# Reading an antibody interface on an aspartyl protease

The surface this antibody covers is rich in lysine and arginine, with a glutamate in one loop and a small, largely nonpolar patch on neighbouring strands. It belongs to an aspartyl protease from the TACK group of archaea. All structures and binding effects here are computed, not measured.

Target sequence: MVVVGITRASITLMGEKESEVELIVDTGSILTWVKRGTLQKIGVKPRWEKEFRTIEGRIIKRKTGLIAIRHGGAEAGIEVVFGDRGDAEVLGVTALEGLGMEVDPVTRVLKRTSLLAI

Starting antibody Fv: VH: QVQLVQSGAEVKKPGASVKVSCKGSGYNFKKHNIHWVRQAPGQRLEWIGEILRVFDIPYYNQKFKGRVTLTVDISASTAYMELSSLRSEDTAVYYCARLSLSEDGTSSLDVWGQGTLVTVSS VL: DVVMTQSPLSLPVTPGEPASISCRSSQSLLDDDGNNLLNWYLQKPGQSPQLLIYGASNRFSGVPDRFSGSGSGTDFTLKISRVEAEDVGVYYCMQDYEAPFTFGQGTKVEIK

Predicted complex (target, then binder):
């Protein structure tokens, strides 16, 4: 069942092996968030640690790593957050930019970014 | 058969650079990351870094901050490690190794090159 | 960095006798699926390292069944049920849970 107003994308995560996940597109998140267990299972290793501020104002720390992603024939390398059990799984802005995608403001569907001819 | 063959031993003076090659054969070279590990005389194995295969993005052990460069030539099935500003403490055997992932998500360095001795002396 | 500590560092053995090597990590190596990201390598004299055990307990292809690994979390053991002359060398544990990946100090196994 498609929920109106929420944009979802089927993303291939490419670590040492591939896994398909469905992520909510979140243009308010810079980084993409995936559950830690999913990333570990495909061989993505933690590389960095970053601080994030929750909506409640708490400071949390999460590990991040590097992953490749694919959607609709486009591929991108991104930094991904290793999410804890309670974290949402979202496709962030750096992933959208890397894939050359944007959210259509009317239909709420992912589409390729149009470029002006010069 | 799966192999990693490294370039030969090198003798360098302090301050110089060295570039070690690692040629893979017998497998799909693009499908596996190459890791670099060194072993100074009488010391433990020390991880240098890897290139993440999909985007040629290197990740280095901070110990080698600014002195190591890892590259890959996919068409030649060859990985390279360059270490600059050599010091006597860099005298070691340098190994390349292939990472493999099992179905349960565990990984290991399953194939190793024969090693390349780099000697740094005045 | 995750610190890996092996004991003993030197292990003289009589052929035919068992040997046991301990490895301890400074943090848990257990992933969310219950796998331990701990590997064991043997470096025979004059050779490059070779993989023996991956995932704490899985023997790599071609490794004799006298080698076994066990343990979980922070404490791991490699056992050789009956040491043979060809088993001499330095044994290393390695974590690949998070970068930088790190090795233990090594355990030198020799025939006495």
């Amino acid at each position: 069942m498609v929920v109106v107003g929420i944009t979802r994308a089927s993303i291939t995560l490419m670590g040492e092996k591939e896994s398909e996940v469905e992520l909510i597109v979140d243009t308010g998140s810079i980084l993409t968030w995936v559950k830690r267990g999913t990333l570990q299972k495909i061989g993505v290793k933690p590389r960095w640690e970053k601080e994030f501020r929750t909506i409640e104002g708490r400071i949390i720390k999460r590990k991040t790593g590097l992953i490749a992603i694919r959607h609709g024939g486009a591929e991108a390398g991104i930094e991904v957050v290793f999410g804890d059990r309670g974290d949402a799984e979202v496709l962030g802005v750096t992933a959208l930019e890397g894939l050359g995608m944007e959210v259509d403001p009317v239909t709420r569907v992912l589409k390729r970014t149009s470029l002006l001819a010069i | 058969q799966v192999q990693l063959v490294q370039s030969g031993a090198e003798v360098k003076k302090p301050g110089a650079s060295v570039k070690v090659s690692c040629k893979g054969s017998g497998y799909n070279f693009k499908k596996h990351n190459i890791h670099w590990v060194r072993q100074a005389p009488g010391q433990r194995l020390e991880w240098i870094g890897e290139i993440l295969r999909v985007f040629d993005i290197p990740y280095y052990n901070q110990k080698f901050k600014g002195r190591v460069t890892l590259t890959v030539d996919i068409s030649a099935s060859t990985a390279y490690m360059e270490l600059s500003s050599l010091r006597s403490e860099d005298t070691a055997v340098y190994y390349c190794a292939r990472l493999s992932l099992s179905e349960d998500g565990t990984s290991s360095l399953d194939v190793w090159g024969q090693g390349t001795l780099v000697t740094v002396s005045s | 960095d995750v610190v890996m500590t092996q004991s003993p560092l030197s292990l003289p053995v009589t052929p035919g006798e068992p040997a046991s090597i301990s490895c301890r990590s400074s943090q848990s190596l257990l992933d969310d699926d219950g796998n331990n990201l701990l590997n064991w390598y043997l470096q025979k004299p004059g050779q490059s390292p070779q993989l023996l055990i991956y995932g704490a307990s899985n023997r790599f292809s071609g490794v004799p069944d006298r080698f076994s690994g066990s343990g979980s979390g922070t404490d791991f053991t490699l056992k050789i049920s009956r040491v043979e002359a060809e088993d001499v060398g330095v044994y290393y544990c390695m974590q690949d849970y998070e970068a930088p990946f790190t090795f233990g100090q090594g355990t030198k196994v020799e025939i006495k």

Binder residues carry VH or VL, and all others belong to the target. Numbering runs sequentially along each chain, following no antibody scheme.

## Phenylalanine in place of VH Asp56

Will this mutation in CDR-H2 let the binder engage the target more strongly? Yes, far more strongly in the prediction, and the mutant becomes the running best.

Neither side chain touches the target steadily. Nearby, VH Val54 gains contact with Met14 while VH Ile57 leaves Leu66. The loop may settle differently, but the contacts alone do not explain so large a gain.

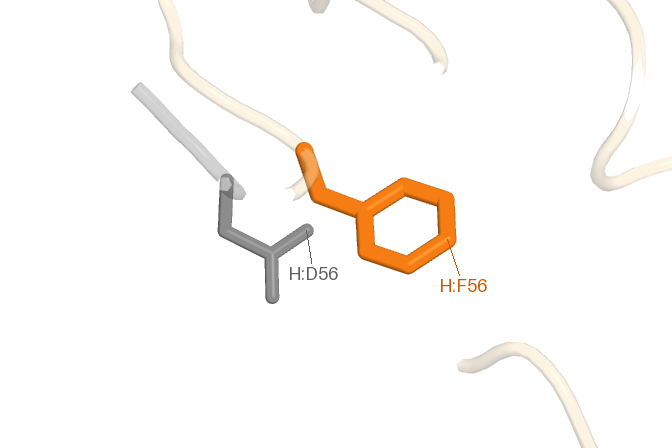
Phenylalanine (orange) in place of VH Asp56 (gray), with no target residue, otherwise blue, near enough to draw. In every panel, a dashed line is a polar contact in that particular model; a bond that most other predictions lack is treated as absent in the text.

## Glutamine in place of VH Phe55, tyrosine in place of VL Ala99

Is this mutant better, worse or the same as the running best? Far worse, by prediction.

The VH Phe55 ring had rested against Ala68, Glu75, Ala76 and Gly77, and VL Ala99 had shared a backbone hydrogen bond with Pro46. The mutant cannot be placed reliably on the target, and either mutation could be responsible.

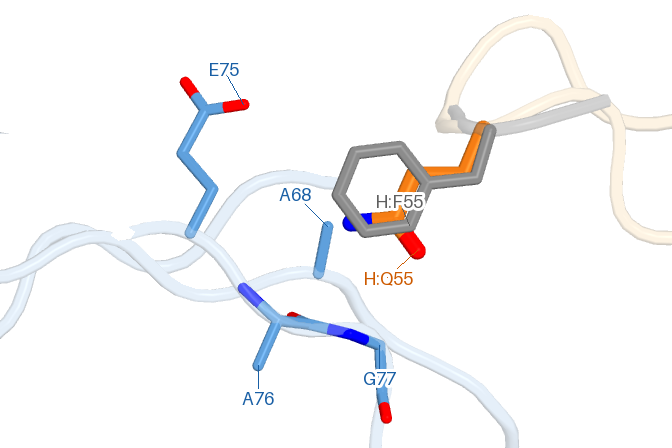
Glutamine in place of VH Phe55, overlaid on the earlier pose beside Ala68, Glu75, Ala76 and Gly77.

## Glycine in place of VH Phe55, aspartate in place of VH Glu103

Could you say whether this pair is favourable? It is predicted to be strongly unfavourable.

Glycine gives up the ring's contacts, and VH Val54 loses Met14. Aspartate keeps the backbone hydrogen bond to Lys17, so the uncovered strand patch seems the likelier cause, though both mutations arrive together.

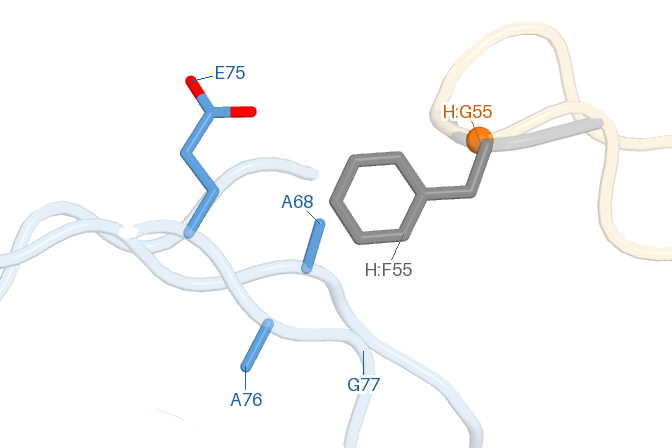
Glycine in place of VH Phe55, with Ala68, Glu75, Ala76 and Gly77.

## Serine in place of VH Arg53

Would serine here be a step backward? Yes, predicted binding worsens.

Arginine lies against Glu16 and hydrogen-bonds to the backbone of Gly15 and Glu16. Serine makes no lasting contact, probably because it is too short to reach that loop.

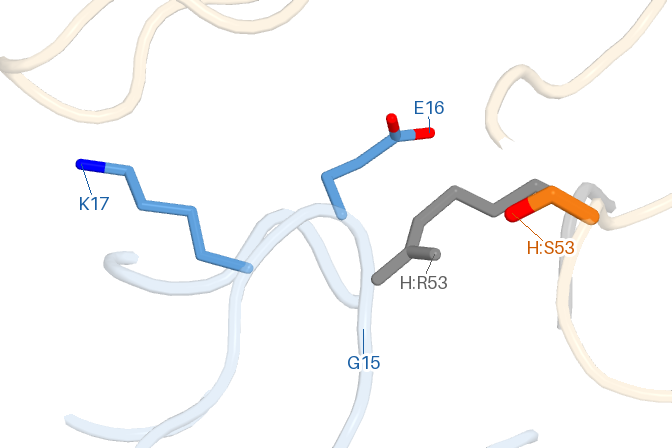
Serine in place of VH Arg53, with Gly15, Glu16 and Lys17.

## Tyrosine in place of VH Ser107, asparagine in place of VL Asp32

Will these mutations strengthen the binder's hold? No, the computed hold is far weaker, with no dependable pose.

VH Ser107 had only grazed Lys45, whereas VL Asp32 had a salt bridge with Arg36 and hydrogen bonds to Gly37 and Gln40. Asparagine removes the charge and tyrosine adds bulk; either might do the damage.

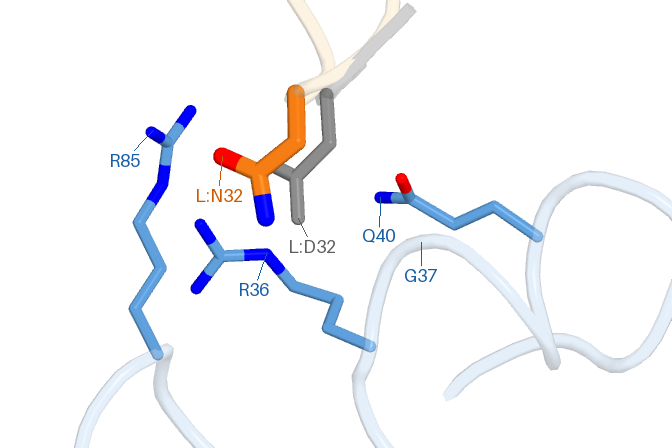
Asparagine in place of VL Asp32, overlaid on the earlier pose beside Arg36, Gly37, Gln40 and Arg85.

## Glutamine in place of VH Arg53, tryptophan in place of VL Leu37

How does this mutant compare with the running best? It is predicted to bind far worse, and its placement is uncertain.

Glutamine shortens and neutralises the side chain that held Gly15 and Glu16. Tryptophan may crowd a spot where leucine merely brushed Lys45. We cannot separate the two effects.

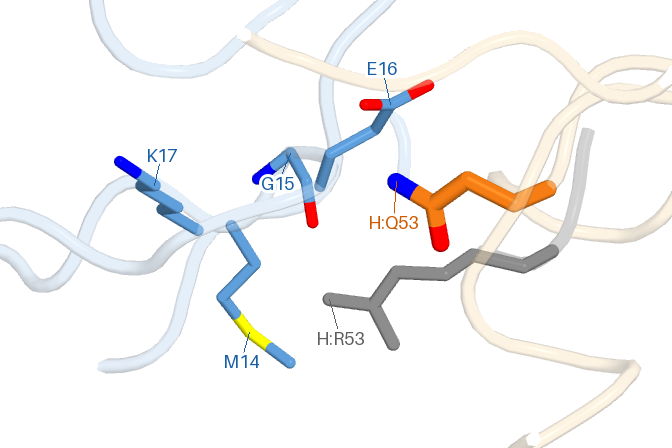
Glutamine in place of VH Arg53, with Met14, Gly15, Glu16 and Lys17.

## Histidine in place of VH Leu99, glutamine in place of VL Leu37

Would you call these mutations favourable? Yes, the prediction favours them, and both join the running best.

Histidine keeps leucine's contact with Glu16 and adds a hydrogen bond, a plausible match for a carboxylate. Glutamine, like leucine, only skims Lys45. Neither earns sole credit, and there are costs: VH Asn33 and VH Arg53 lose hydrogen bonds to Glu16, and VL Asp96 loses its salt bridge with Lys45.

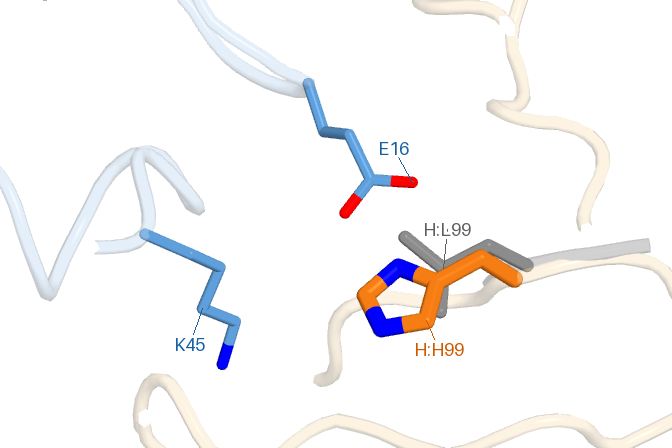
Histidine in place of VH Leu99, with Glu16 and Lys45.

## Tryptophan in place of both VH Glu50 and VL Asp96

Would two tryptophans set this binder back? Yes, modelled binding falls sharply, and no convincing pose emerges.

VH Glu50 had formed a salt bridge with Arg47, and the VL Asp96 backbone had hydrogen-bonded to Lys45. Trading acids for bulky neutral rings probably suits this basic stretch poorly, though each mutation's share is unknown.

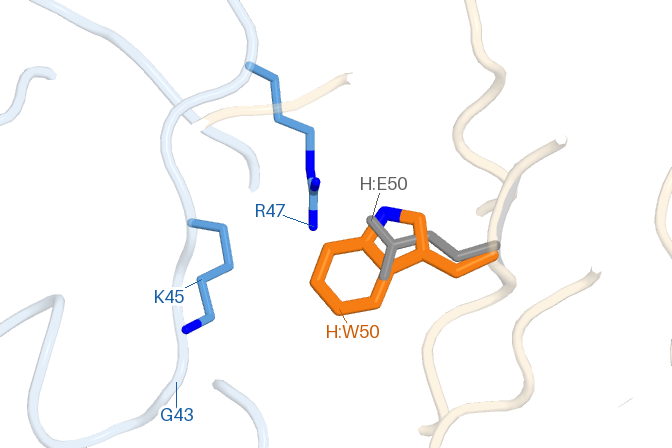
Tryptophan in place of VH Glu50, overlaid on the earlier pose beside Gly43, Lys45 and Arg47.

## Isoleucine in place of VH Leu101, threonine in place of VH Ser107

Will these CDR-H3 mutations make the binder engage more strongly? Yes, according to the prediction, and both are carried forward.

Isoleucine retains leucine's contacts with Glu16, Lys17 and Ile42 but drops Gly43. Threonine keeps serine's hydrogen bond to Lys45 and also nestles against it. Elsewhere, the VH Glu103 backbone regains its hydrogen bond to Lys17, and VL Tyr97 gains one to Gln40. Together, the two beta-branched side chains may fit the loop more snugly.

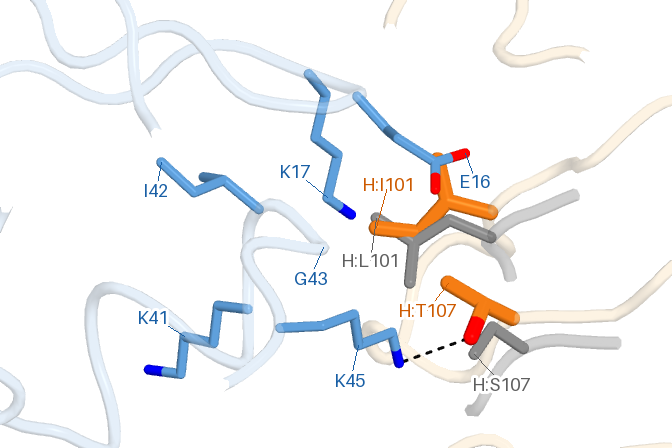
Isoleucine in place of VH Leu101 and threonine in place of VH Ser107, with Glu16, Lys17, Ile42 and Lys45.

## Aspartate in place of VH Glu103

Is aspartate alone better, worse or the same? About the same in the calculation, so the running best stands.

Both acids hydrogen-bond to Lys17 through their backbone, which presumably makes side-chain length unimportant. This also points to glycine in place of VH Phe55 as the harmful half of the earlier pair.

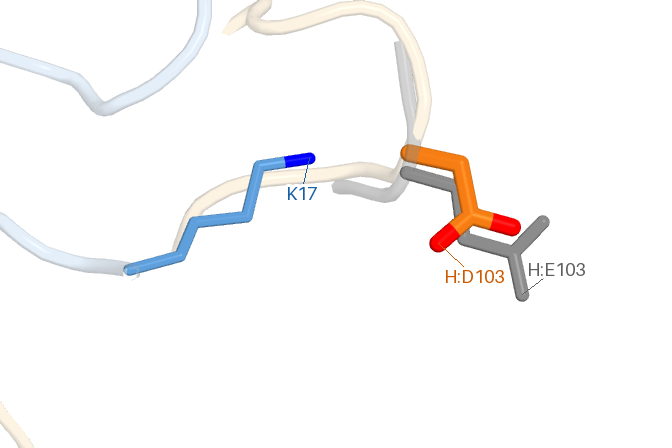
Aspartate in place of VH Glu103, with Lys17.

## Lysine in place of VH Arg53, arginine in place of VH Ser102

May I ask whether this pair helps binding? It is predicted to be neutral, and is not kept.

Lysine still lies against Glu16, hydrogen-bonding to that residue's backbone instead of Gly15's, so another long, positive side chain appears to serve. VH Arg102 preserves serine's backbone bond to Lys17.

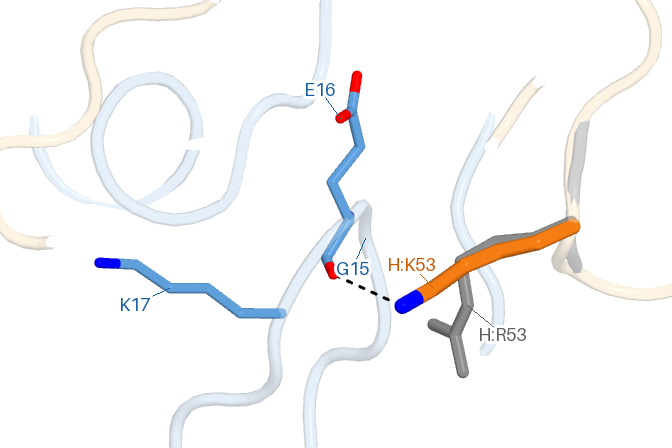
Lysine in place of VH Arg53, with Gly15, Glu16 and Lys17.

## Methionine in place of VL Asp31, glutamate in place of VL Gln37

Would this mutant be a step backward? No, the prediction is more like standing still, and the running best stays.

Methionine touches Gln40 as aspartate did. Glutamate turns a glancing contact with Lys45 into a salt bridge, but VL Asp33 loses its bridge with Lys41 and VL Tyr97 its bond to Gln40. Gains and losses may cancel.

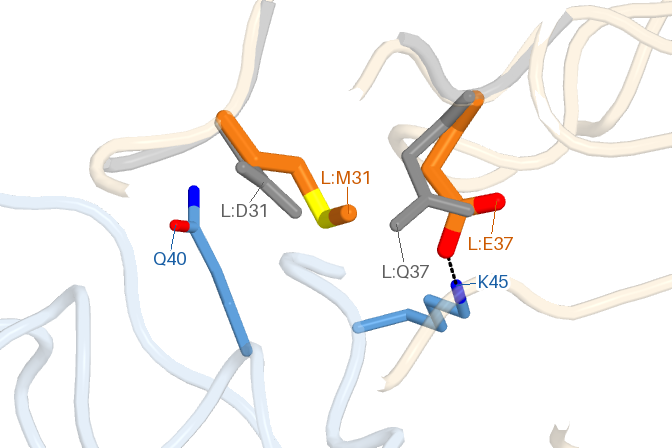
Methionine in place of VL Asp31 and glutamate in place of VL Gln37, with Gln40 and Lys45.

## Glycine in place of VH Phe55, alanine in place of VH Ile101

Will smaller side chains give a stronger grip? No, the expected grip is far weaker, with no trustworthy pose.

The ring had covered Ala68 and Glu75 through Gly77, while isoleucine had met Glu16, Lys17 and Ile42. Trimming both probably removes too much packing, though alanine's own cost is unknown.

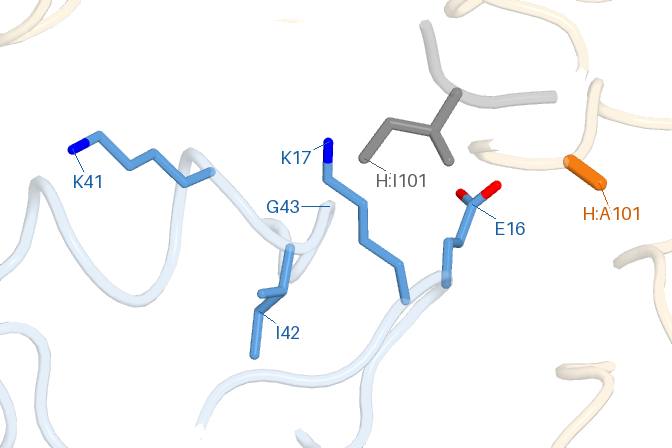
Alanine in place of VH Ile101, overlaid on the earlier pose beside Glu16, Lys17 and Ile42.

## Phenylalanine in place of VH Ser102

Is a ring here better, worse or the same? Predicted binding is about the same, and serine stays.

The backbone hydrogen bond to Lys17 fades to a light touch, and VL Tyr97 loses its bond to Gln40. The contacts do not explain why these losses cost so little.

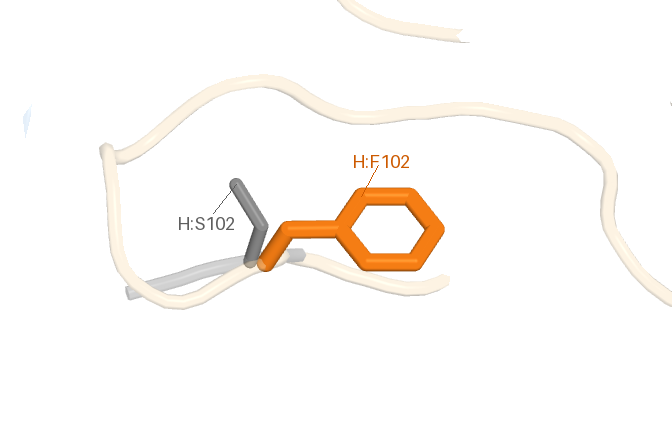
Phenylalanine in place of VH Ser102, with no target residue near enough to draw.

## Glutamate in place of both VH Ser102 and VL Asp33

Could you say whether two glutamates are favourable? They are computed to be neither helpful nor harmful, and are not kept.

VH Glu102 retains the backbone bond to Lys17. VL Glu33 trades aspartate's salt bridge with Lys41 for packing against Gly37 and Lys41, while VL Asp32 loses its hold on Gly37. This loop seems to tolerate some rearrangement.

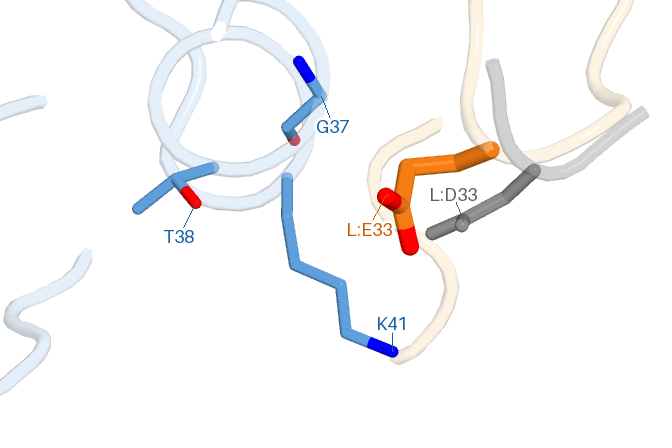
Glutamate in place of VL Asp33, with Gly37, Thr38 and Lys41.

## What this target asks of a binder

The overall best design carries VH Phe56, VH His99, VH Ile101, VH Thr107 and VL Gln37. It is predicted to bind far better than the start, with a confidently modelled interface.

Final sequence: VH: QVQLVQSGAEVKKPGASVKVSCKGSGYNFKKHNIHWVRQAPGQRLEWIGEILRVFFIPYYNQKFKGRVTLTVDISASTAYMELSSLRSEDTAVYYCARHSISEDGTTSLDVWGQGTLVTVSS VL: DVVMTQSPLSLPVTPGEPASISCRSSQSLLDDDGNNQLNWYLQKPGQSPQLLIYGASNRFSGVPDRFSGSGSGTDFTLKISRVEAEDVGVYYCMQDYEAPFTFGQGTKVEIK

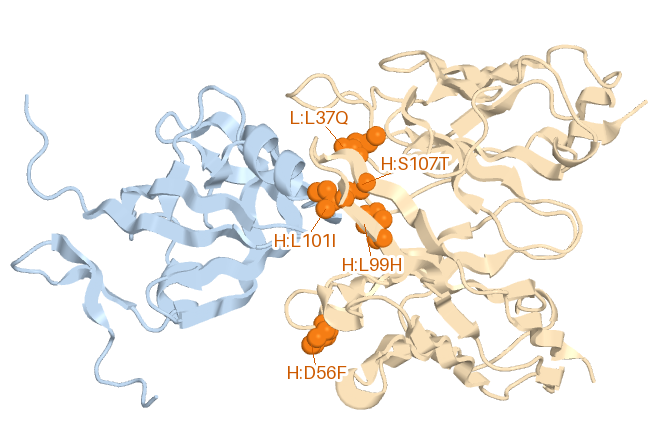
The final complex, target pale blue and binder pale orange, with side chains that differ from the start as orange spheres.

The predictions favour a ring at VH 55 over the patch around Ala68, and a long, positive side chain at VH 53 reaching the Gly15 and Glu16 backbone. They strongly prefer phenylalanine to aspartate at VH 56, apparently for indirect reasons.

On the evidence of paired mutations, they also favour a hydrogen-bonding histidine at VH 99 beside Glu16, glutamine at VL 37, a branched hydrophobe at VH 101 against Ile42, and threonine at VH 107 against Lys45. Acids at VH 50 and VL 32, facing Arg47 and Arg36, look worth keeping. VH 102 and VH 103 make their contacts through the backbone and appear more forgiving.

The predictions discourage shrinking VH Phe55 or VH Arg53 to tiny residues. They also warn against large aromatics near Lys45 through Arg47, where every mutant introducing one fares far worse, although each carries a second mutation.